# Editing a minibinder against an Erythrobacter Rossmann fold protein

The target was a Rossmann fold domain-containing protein from Erythrobacter sp.

Target sequence: MALAQYQVSELPESPLEASAAFFAEHLDAARSVACGGDLLIILPSAGPDHAEWRQAVARDMARDAAPSRVNVIGAGDQAQKETLIRYLADAKGVTGHYSQTND

Starting binder: SKYRITEKDLDFFDKFFVGDFSDFANNIIEGNESSGEELSDEVLELAKSEELKGKPTKEAKKEFLKKINA

Predicted structure:
Amino acid sequence: MALAQYQVSELPESPLEASAAFFAEHLDAARSVACGGDLLIILPSAGPDHAEWRQAVARDMARDAAPSRVNVIGAGDQAQKETLIRYLADAKGVTGHYSQTND
Amino acid sequence: SKYRITEKDLDFFDKFFVGDFSDFANNIIEGNESSGEELSDEVLELAKSEELKGKPTKEAKKEFLKKINA
């Protein structure tokens, strides 16, 4: 019932390079964690041009890992990051979502 | 059992979720279906409705909440 966290410290600034790096460097490890239970993927905060690939990751990872929940956040502000983590840990019906802090 | 969503989930959507409410609603529906829960045709049709696209009214969001929890 504890929510596992997979934190990515940095990604390239462009959406194409960021998504390519995520899939190349992090996908397999994140999938392995999700096999063991609910997962939150924590990415750096990013602009709206990253939203579509991040939403796709959340949806596709959640479908692949069901019944494990998989959600993705873009984390900027530390207080809001902690709020999102607490919410997603308790929200048992929430899977496949991408959310971001309001920096 | 069904995923139960509350007013807290609507507040979360308003503050942090990236996407339209219809995306939010469809994700909840897919989560329920993935765990083997049956949802009424009324809920499935409401989730696709124009009432929930974009930035729906608070009343429309509450109606979705009421129906999916029924």

Nothing here was measured; all structures and binding effects were computational predictions.

## Mutant 1: Y3S+F16V

Relative to the starting design, Y3S+F16V weakened the predicted association with the target. Binder Tyr3 had rested against target Lys92 and Gly93, while Phe16 covered target Gln80, Thr83 and Leu84. The mutant could not be placed reliably, but trading both rings for small side chains probably cost buried surface.

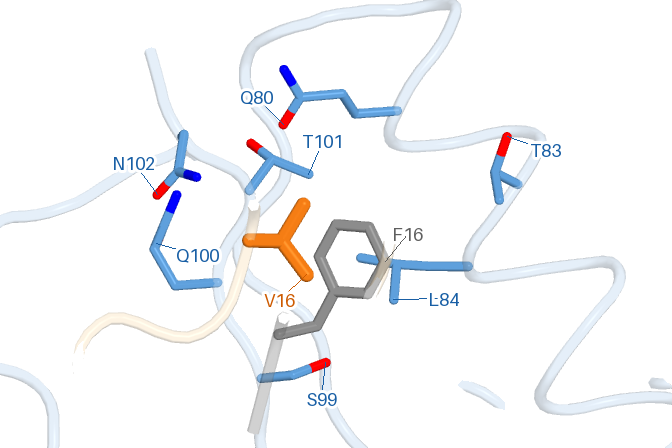
F16V near target Gln80, Thr83 and Leu84, with the old side chain gray, the new one orange and target residues blue. Dashes in these pictures mark polar contacts in a single prediction; the text follows the consensus of the predictions, so the two can differ.

## Mutant 2: F12W+I28R

Predicted affinity after F12W+I28R stood below that of the starting design. In the binder's first helix, Phe12 had nestled against target Leu84, Tyr87 and Ser99; in its second, Ile28 had met target His97. No dependable pose emerged. Tryptophan may have been too bulky, or arginine ill-suited to replacing a nonpolar contact.

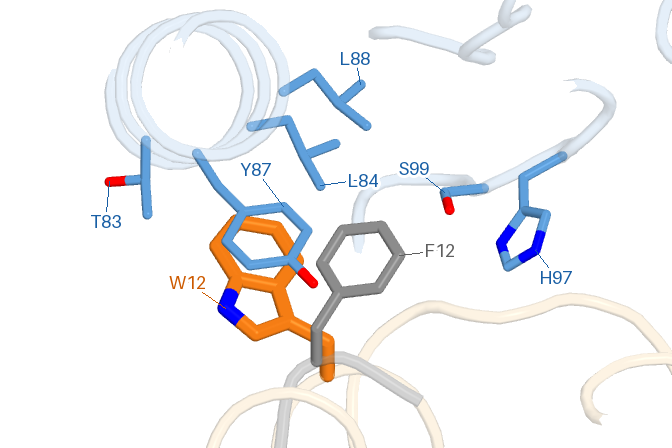
F12W beside target Leu84, Tyr87 and Ser99.

## Mutant 3: K8L+F12L+F16Y+G19N

K8L+F12L+F16Y+G19N was expected to weaken binding. Binder Lys8, Phe12 and Phe16 had lined the target helix bearing Leu84 and Tyr87, while Gly19 grazed target Gln55. Losing the ring at position 12 was one plausible cost, though the uncertain pose left no way to assign blame.

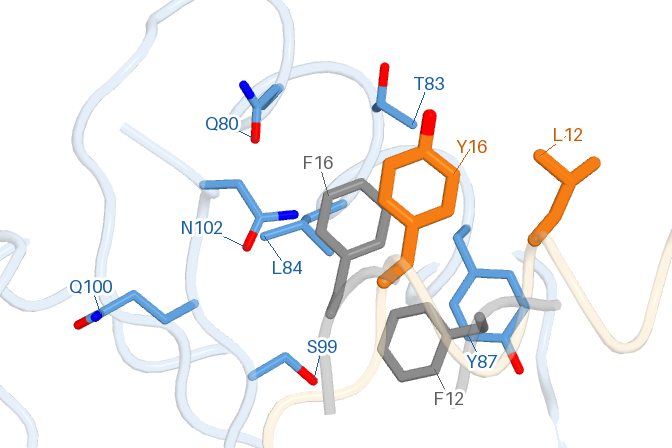
F16Y and F12L overlaid on the earlier pose, near target Thr83, Leu84 and Tyr87.

## Mutant 4: F17G+G31I

For the binder carrying F17G+G31I, the modelled association was strongly favored over the starting design, and this became the current lead. In the binder's second helix, Gly31 had only skimmed target Thr95, whereas Ile31 lay against target Arg63, whose long aliphatic stem suits a hydrocarbon partner. The loop residue Phe17 gave up its contact with target His97, leaving Gly17 lightly touching target Tyr98 and Ser99.

Elsewhere, binder Tyr3 left target Lys92 for Thr95 and a hydrogen bond to the Pro67 backbone, Phe12 reached target Leu88, and Ile28 loosened from target His97. Added packing and a more flexible loop may both have helped the binder settle.

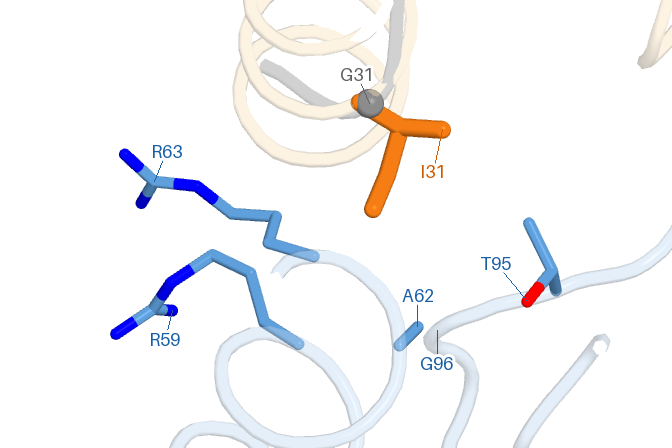
G31I near target Ala62, Arg63 and Thr95, with the old binder overlaid on the new pose.

## Mutant 5: K8R+F13I+K15R+V18I

The K8R+F13I+K15R+V18I variant, built from the current lead, was predicted to be much the weaker binder. Binder Phe13 had contacted target Val94 and His97, and Val18 had paired backbone to backbone with Tyr98 in a target strand. Both lysine swaps preserved charge, so the isoleucines seemed likelier culprits, but there was no trustworthy pose to check.

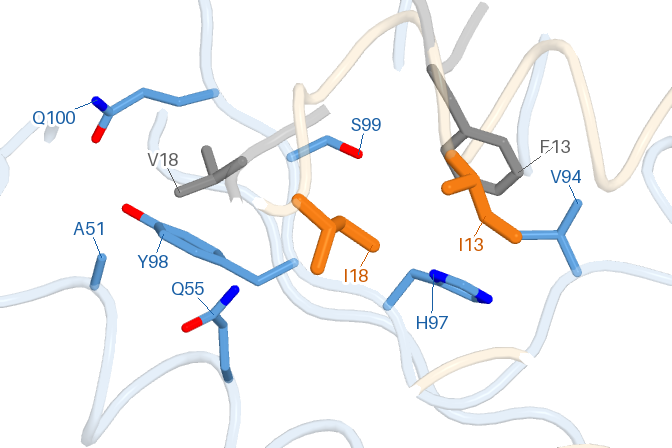
V18I and F13I overlaid on the earlier pose, near target Val94, His97 and Tyr98.

## Mutant 6: R4Y+V18I+G19P+N27D

Relative to the current lead, R4Y+V18I+G19P+N27D greatly weakened the predicted association. Binder Asn27 had hydrogen-bonded to target His97 and the Gly96 backbone, and aspartate lacks its donor group. Proline at 19 might also have distorted the neighboring backbone pairing with target Tyr98. Neither idea could be checked, as the placement was uncertain.

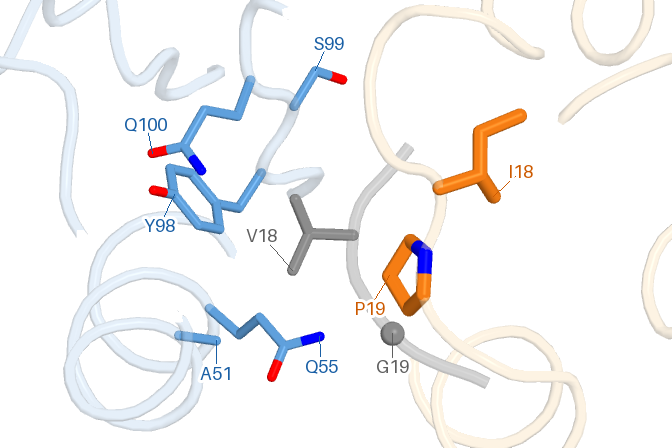
V18I and G19P overlaid on the earlier pose, near target Gln55 and Tyr98.

## Mutant 7: D9H+F12P+F13M+K15Y

Computed affinity after D9H+F12P+F13M+K15Y stood far below that of the current lead, with no credible pose. Binder Asp9 had hydrogen-bonded to target Tyr87, and Phe12 had sat among target Leu84, Tyr87 and Leu88. Proline removed that ring and probably disrupted the binder's first helix as well.

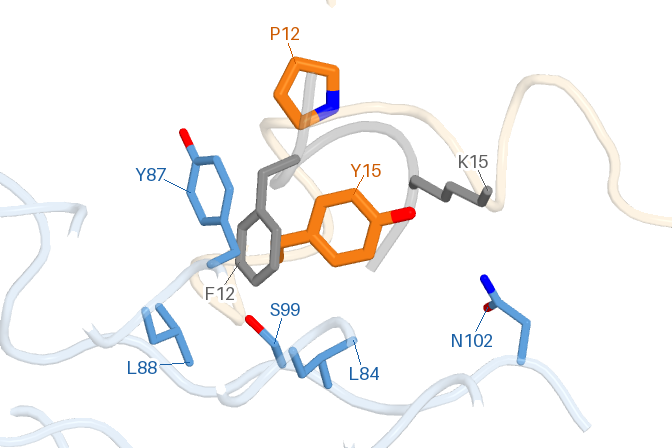
F12P and K15Y overlaid on the earlier pose, near target Leu84, Tyr87 and Asn102.

## Mutant 8: I5L+F16Y+I28Q+L65I

I5L+F16Y+I28Q+L65I was expected to strengthen binding, and all these edits passed into the current lead. Binder Leu5 fitted against the target loop at Gly93 and Val94, where Ile5 had made only glancing contact. Gln28 replaced a faint touch on target His97 with a hydrogen bond to the Gly93 backbone, a natural job for an amide.

Binder Tyr16 lost target Thr83 but kept Leu84 and the backbone pairing with Gln100, while position 65 stayed off the interface. The new loop contacts offered the likeliest explanation, although no edit was tested alone.

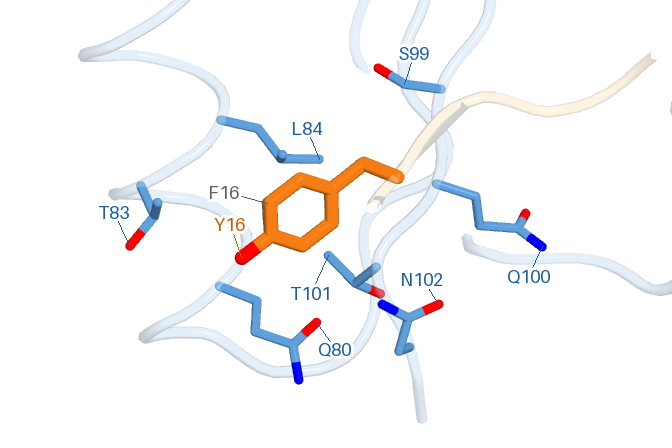
F16Y beside target Thr83, Leu84 and Gln100.

## Mutant 9: Y16F+V18S+F24L+E30Q

For the binder carrying Y16F+V18S+F24L+E30Q, the predicted association was heavily disfavored relative to the current lead. No pose could be trusted. Phenylalanine had served at 16 before, so suspicion fell on the other binder positions: Val18 had leaned on target Tyr98 and Ser99, Phe24 on target His97, and Glu30 had formed a salt bridge with target Arg63 that neutral glutamine could not reproduce.

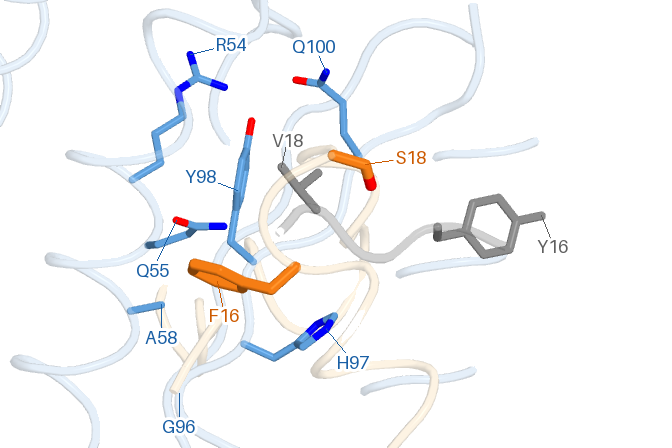
Y16F and V18S overlaid on the earlier pose, near target Gln55, Tyr98 and Gln100.

## Mutant 10: Y3L+F12M

The Y3L+F12M variant was modelled as a weaker binder than the current lead. Binder Leu3, lacking a hydroxyl, lost the hydrogen bond to target Pro67 and merely brushed Lys92 and Gly93. Met12 retained target Tyr87 but let go of Leu84, Leu88 and Ser99, and the binder's backbone hydrogen bonds to Tyr87 also went. Both sites appeared to prefer a broad ring.

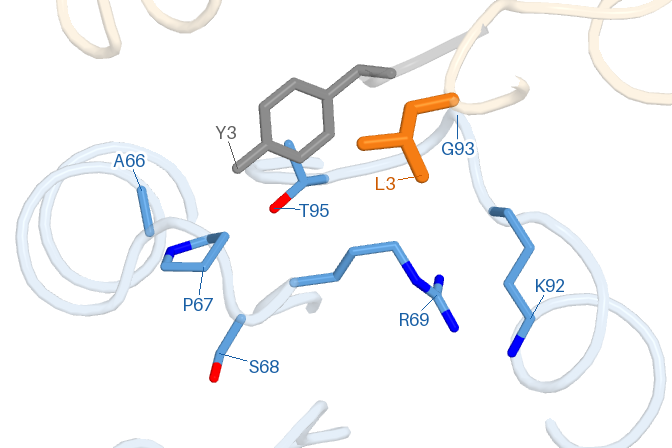
Y3L near target Pro67, Arg69, Gly93 and Thr95.

## Mutant 11: K15L+Q28I

Relative to the current lead, K15L+Q28I weakened the computed association. Binder Leu15 preserved the hydrogen bond to target Asn102, which used the binder's backbone. Ile28, however, lost glutamine's bond to target Gly93 and found no lasting partner. That suggested a polar side chain was useful at 28, though nearby contacts shifted too.

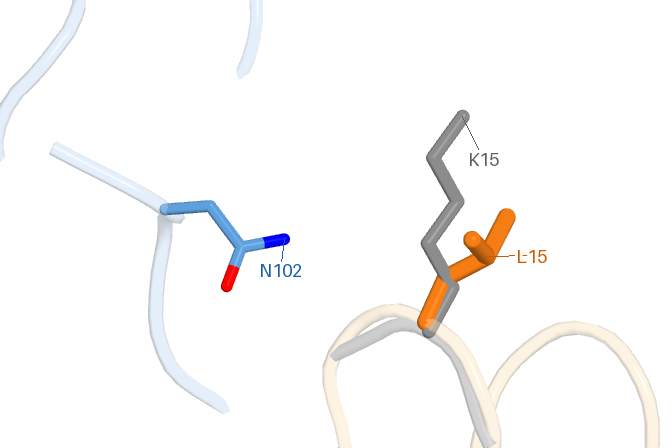
K15L beside target Asn102.

## Mutant 12: F12Y+F13N+G19D+E30P

Predicted affinity after F12Y+F13N+G19D+E30P stood far below that of the current lead, and the binder's position was unresolved. Proline removed the charge that paired with target Arg63 and probably strained the binder's second helix. Tyr12 would also have brought a hydroxyl toward the target's leucines, while Asn13 offered little surface to target Val94.

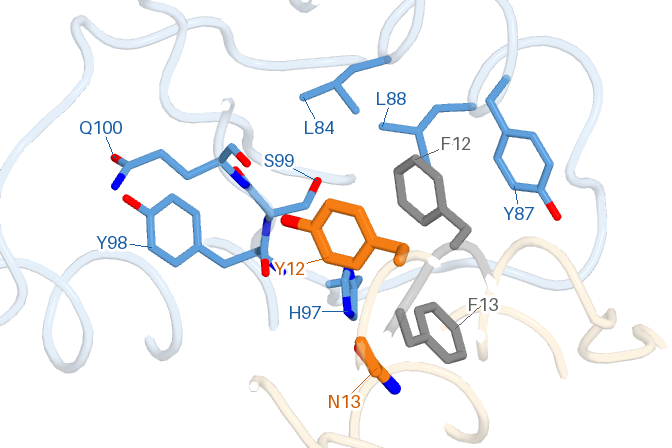
F12Y and F13N overlaid on the earlier pose, near target Leu84, Leu88 and His97.

## Mutant 13: F13R+F24L+N27G+I31T

F13R+F24L+N27G+I31T was expected to weaken binding sharply. Binder Arg13 only grazed target His97, and Leu24 lost it altogether. Gly27 gave up target Arg59 and Gly96, while Thr31 kept just a trace of isoleucine's contact with target Ala62, Arg63 and Thr95. The smaller side chains seemingly left the second helix with little grip.

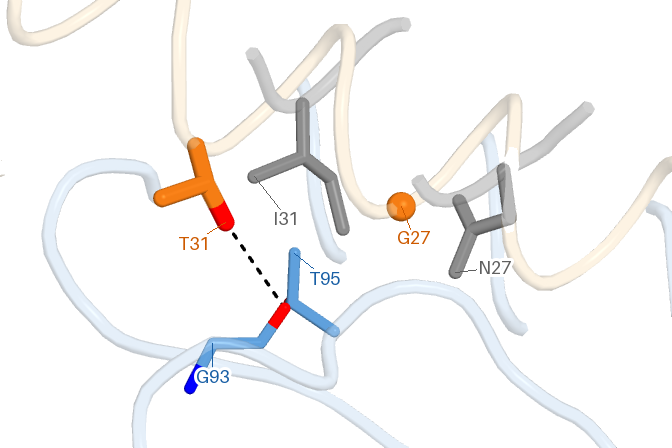
I31T and N27G near target Gly93 and Thr95, with the old binder overlaid on the new pose.

## Mutant 14: L5Q+G17Q+Q28R+E30M

For the binder carrying L5Q+G17Q+Q28R+E30M, the modelled association was strongly disfavored relative to the current lead. No reliable complex was obtained. Binder Leu5 had supplied a nonpolar partner for target Val94, and Glu30 a countercharge for target Arg63. Removing these while adding arginine near a basic patch could explain the drop.

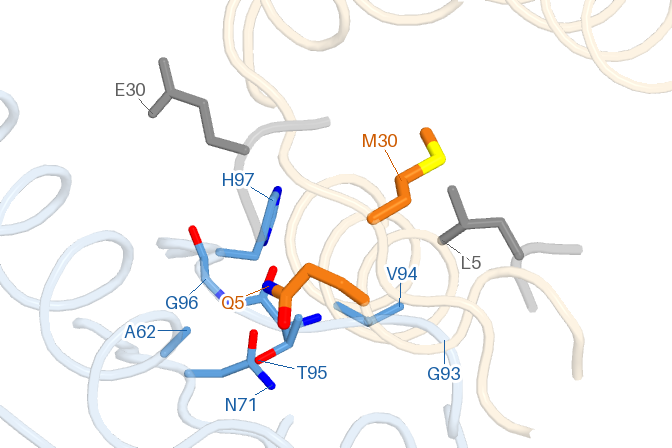
E30M and L5Q overlaid on the earlier pose, near target Ala62, Gly93 and Val94.

## Mutant 15: Y3I+K8M+Y16W+N27Q

The Y3I+K8M+Y16W+N27Q variant was predicted to bind much more weakly than the current lead. Binder Met8 kept lysine's contacts with target Tyr87, and Trp16 even spread onto target Gln80, Thr101 and Asn102. But Ile3 lost tyrosine's hold on target Pro67, Arg69 and Thr95, and Gln27 dropped the hydrogen bond to target Gly96. The larger ring at 16 apparently could not compensate.

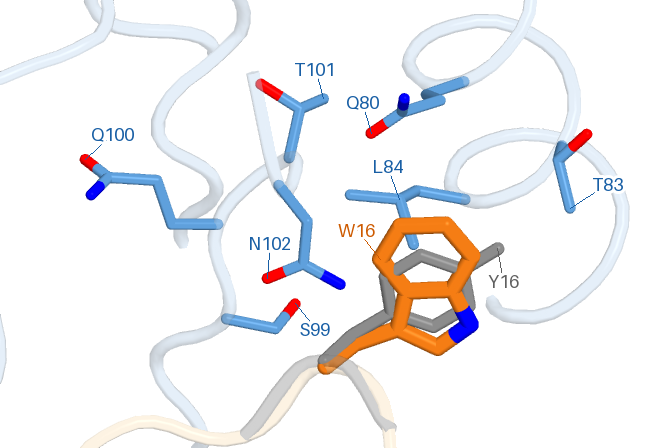
Y16W among target Gln80, Leu84, Thr101 and Asn102.

## Mutant 16: K8G+Y16Q+F24Y+N27M

Relative to the current lead, K8G+Y16Q+F24Y+N27M left the predicted association about unchanged and was not kept. Binder Gly8 loosened from target Tyr87, and Gln16 traded target Leu84 and Gln100 for Ser99. Meanwhile Tyr24 left target His97 to meet Arg59 and hydrogen-bond to the Thr95 backbone, and Met27 stretched across target Arg59, Arg63, Thr95 and Gly96. Gains on the binder's second helix may have offset losses on its first.

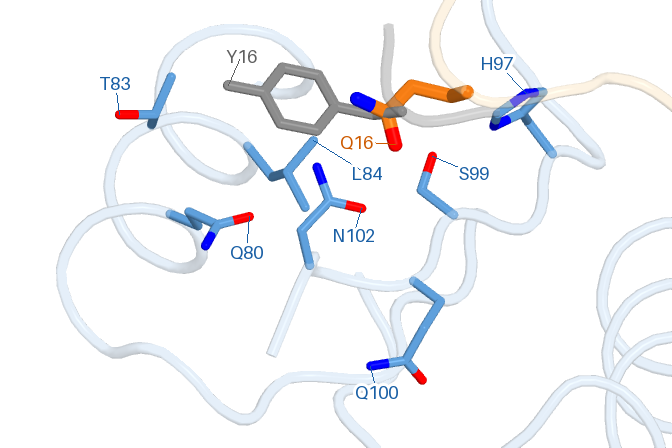
Y16Q near target Leu84, Ser99 and Gln100.

## Mutant 17: L5F+F13D+G17L+I31L

Computed affinity after L5F+F13D+G17L+I31L stood far below that of the current lead. Binder Phe5 lost target Val94, Asp13 made no steady contact, and Leu17 only skimmed target His97. Leu31 kept target Arg63 and Thr95 while exchanging Ala62 for Gly96. With binder Tyr3 also slipping from target Gly93 and Thr95, a poorer hold on that loop seemed the likely cause.

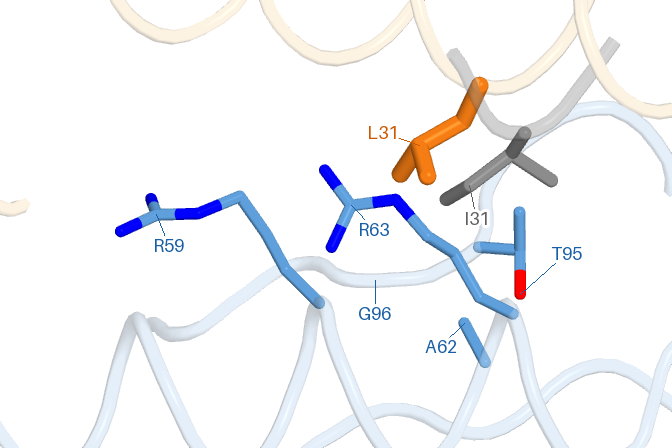
I31L near target Ala62, Arg63, Thr95 and Gly96.

## Mutant 18: F13H+E33K+S34A+S35A

F13H+E33K+S34A+S35A was expected to strengthen binding, and it became the current lead. Binder His13 exchanged phenylalanine's nonpolar contacts with target Val94 and His97 for a hydrogen bond to His97. Ala34 settled against target Arg63, which serine had only brushed. Ala35 remained in slight contact with target Ala66, and Lys33 had no steady partner.

Binder Phe12 also gained target His97, and Tyr3 closed on target Pro67. Alanine's preference for helices may have contributed, but the individual effects were not separated.

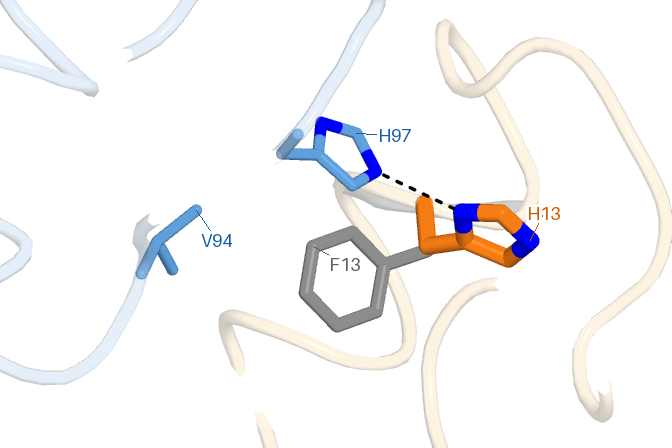
F13H beside target Val94 and His97.

## Mutant 19: D9P+F24W

For the binder carrying D9P+F24W, the predicted association was heavily disfavored relative to the current lead, with no convincing pose. Binder Asp9 had hydrogen-bonded to target Tyr87 through both backbone and side chain. Proline removed the carboxylate and constrained the backbone, while Trp24 may have crowded target His97, where Phe24 had fitted.

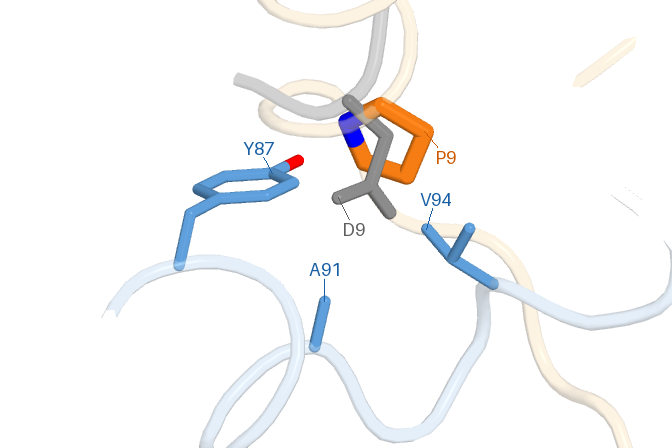
D9P near target Tyr87, Ala91 and Val94.

## The final design and what the target wants

Mutant 18 was the best design, with a confidently modelled interface and far stronger predicted binding than the start. It carried I5L+F13H+F16Y+F17G+I28Q+G31I+E33K+S34A+S35A+L65I.

Final binder: SKYRLTEKDLDFHDKYGVGDFSDFANNQIEINKAAGEELSDEVLELAKSEELKGKPTKEAKKEFIKKINA

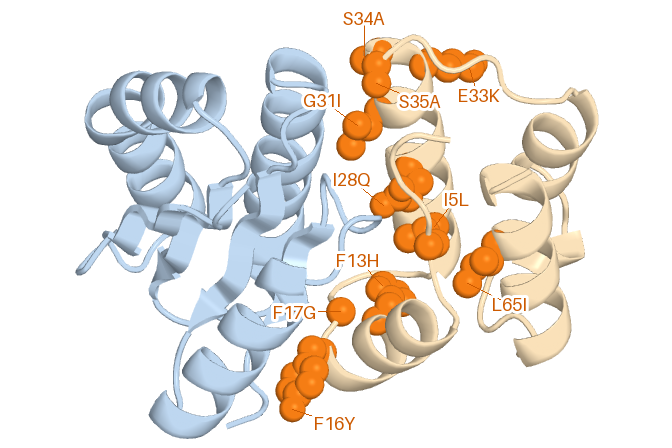
The final complex, with the target pale blue, the binder pale orange and side chains changed from the start as orange spheres.

The predictions favored phenylalanine at binder position 12, against target Leu84, Tyr87 and Leu88, with Asp9 hydrogen-bonding to Tyr87. Along the target's loops they favored Tyr3 reaching Pro67, Leu5 against Val94, and the amide of Gln28 bonding to the Gly93 and Thr95 backbone. Along its strand they favored binder His13 and Phe24 at His97, Val18 pairing with Tyr98, and glycine at 17. Target Arg63 was best served by an acid at binder position 30, with nonpolar Ile31 and Ala34 alongside. Binder positions 8, 16, 24 and 27 allowed some trade-offs when changed together.

The predictions argued against losing the rings at binder positions 3 and 12, removing the charge at 30, replacing Val18, or placing proline in the contacting helices. Because edits always came in groups, these preferences remained inferences about individual residues.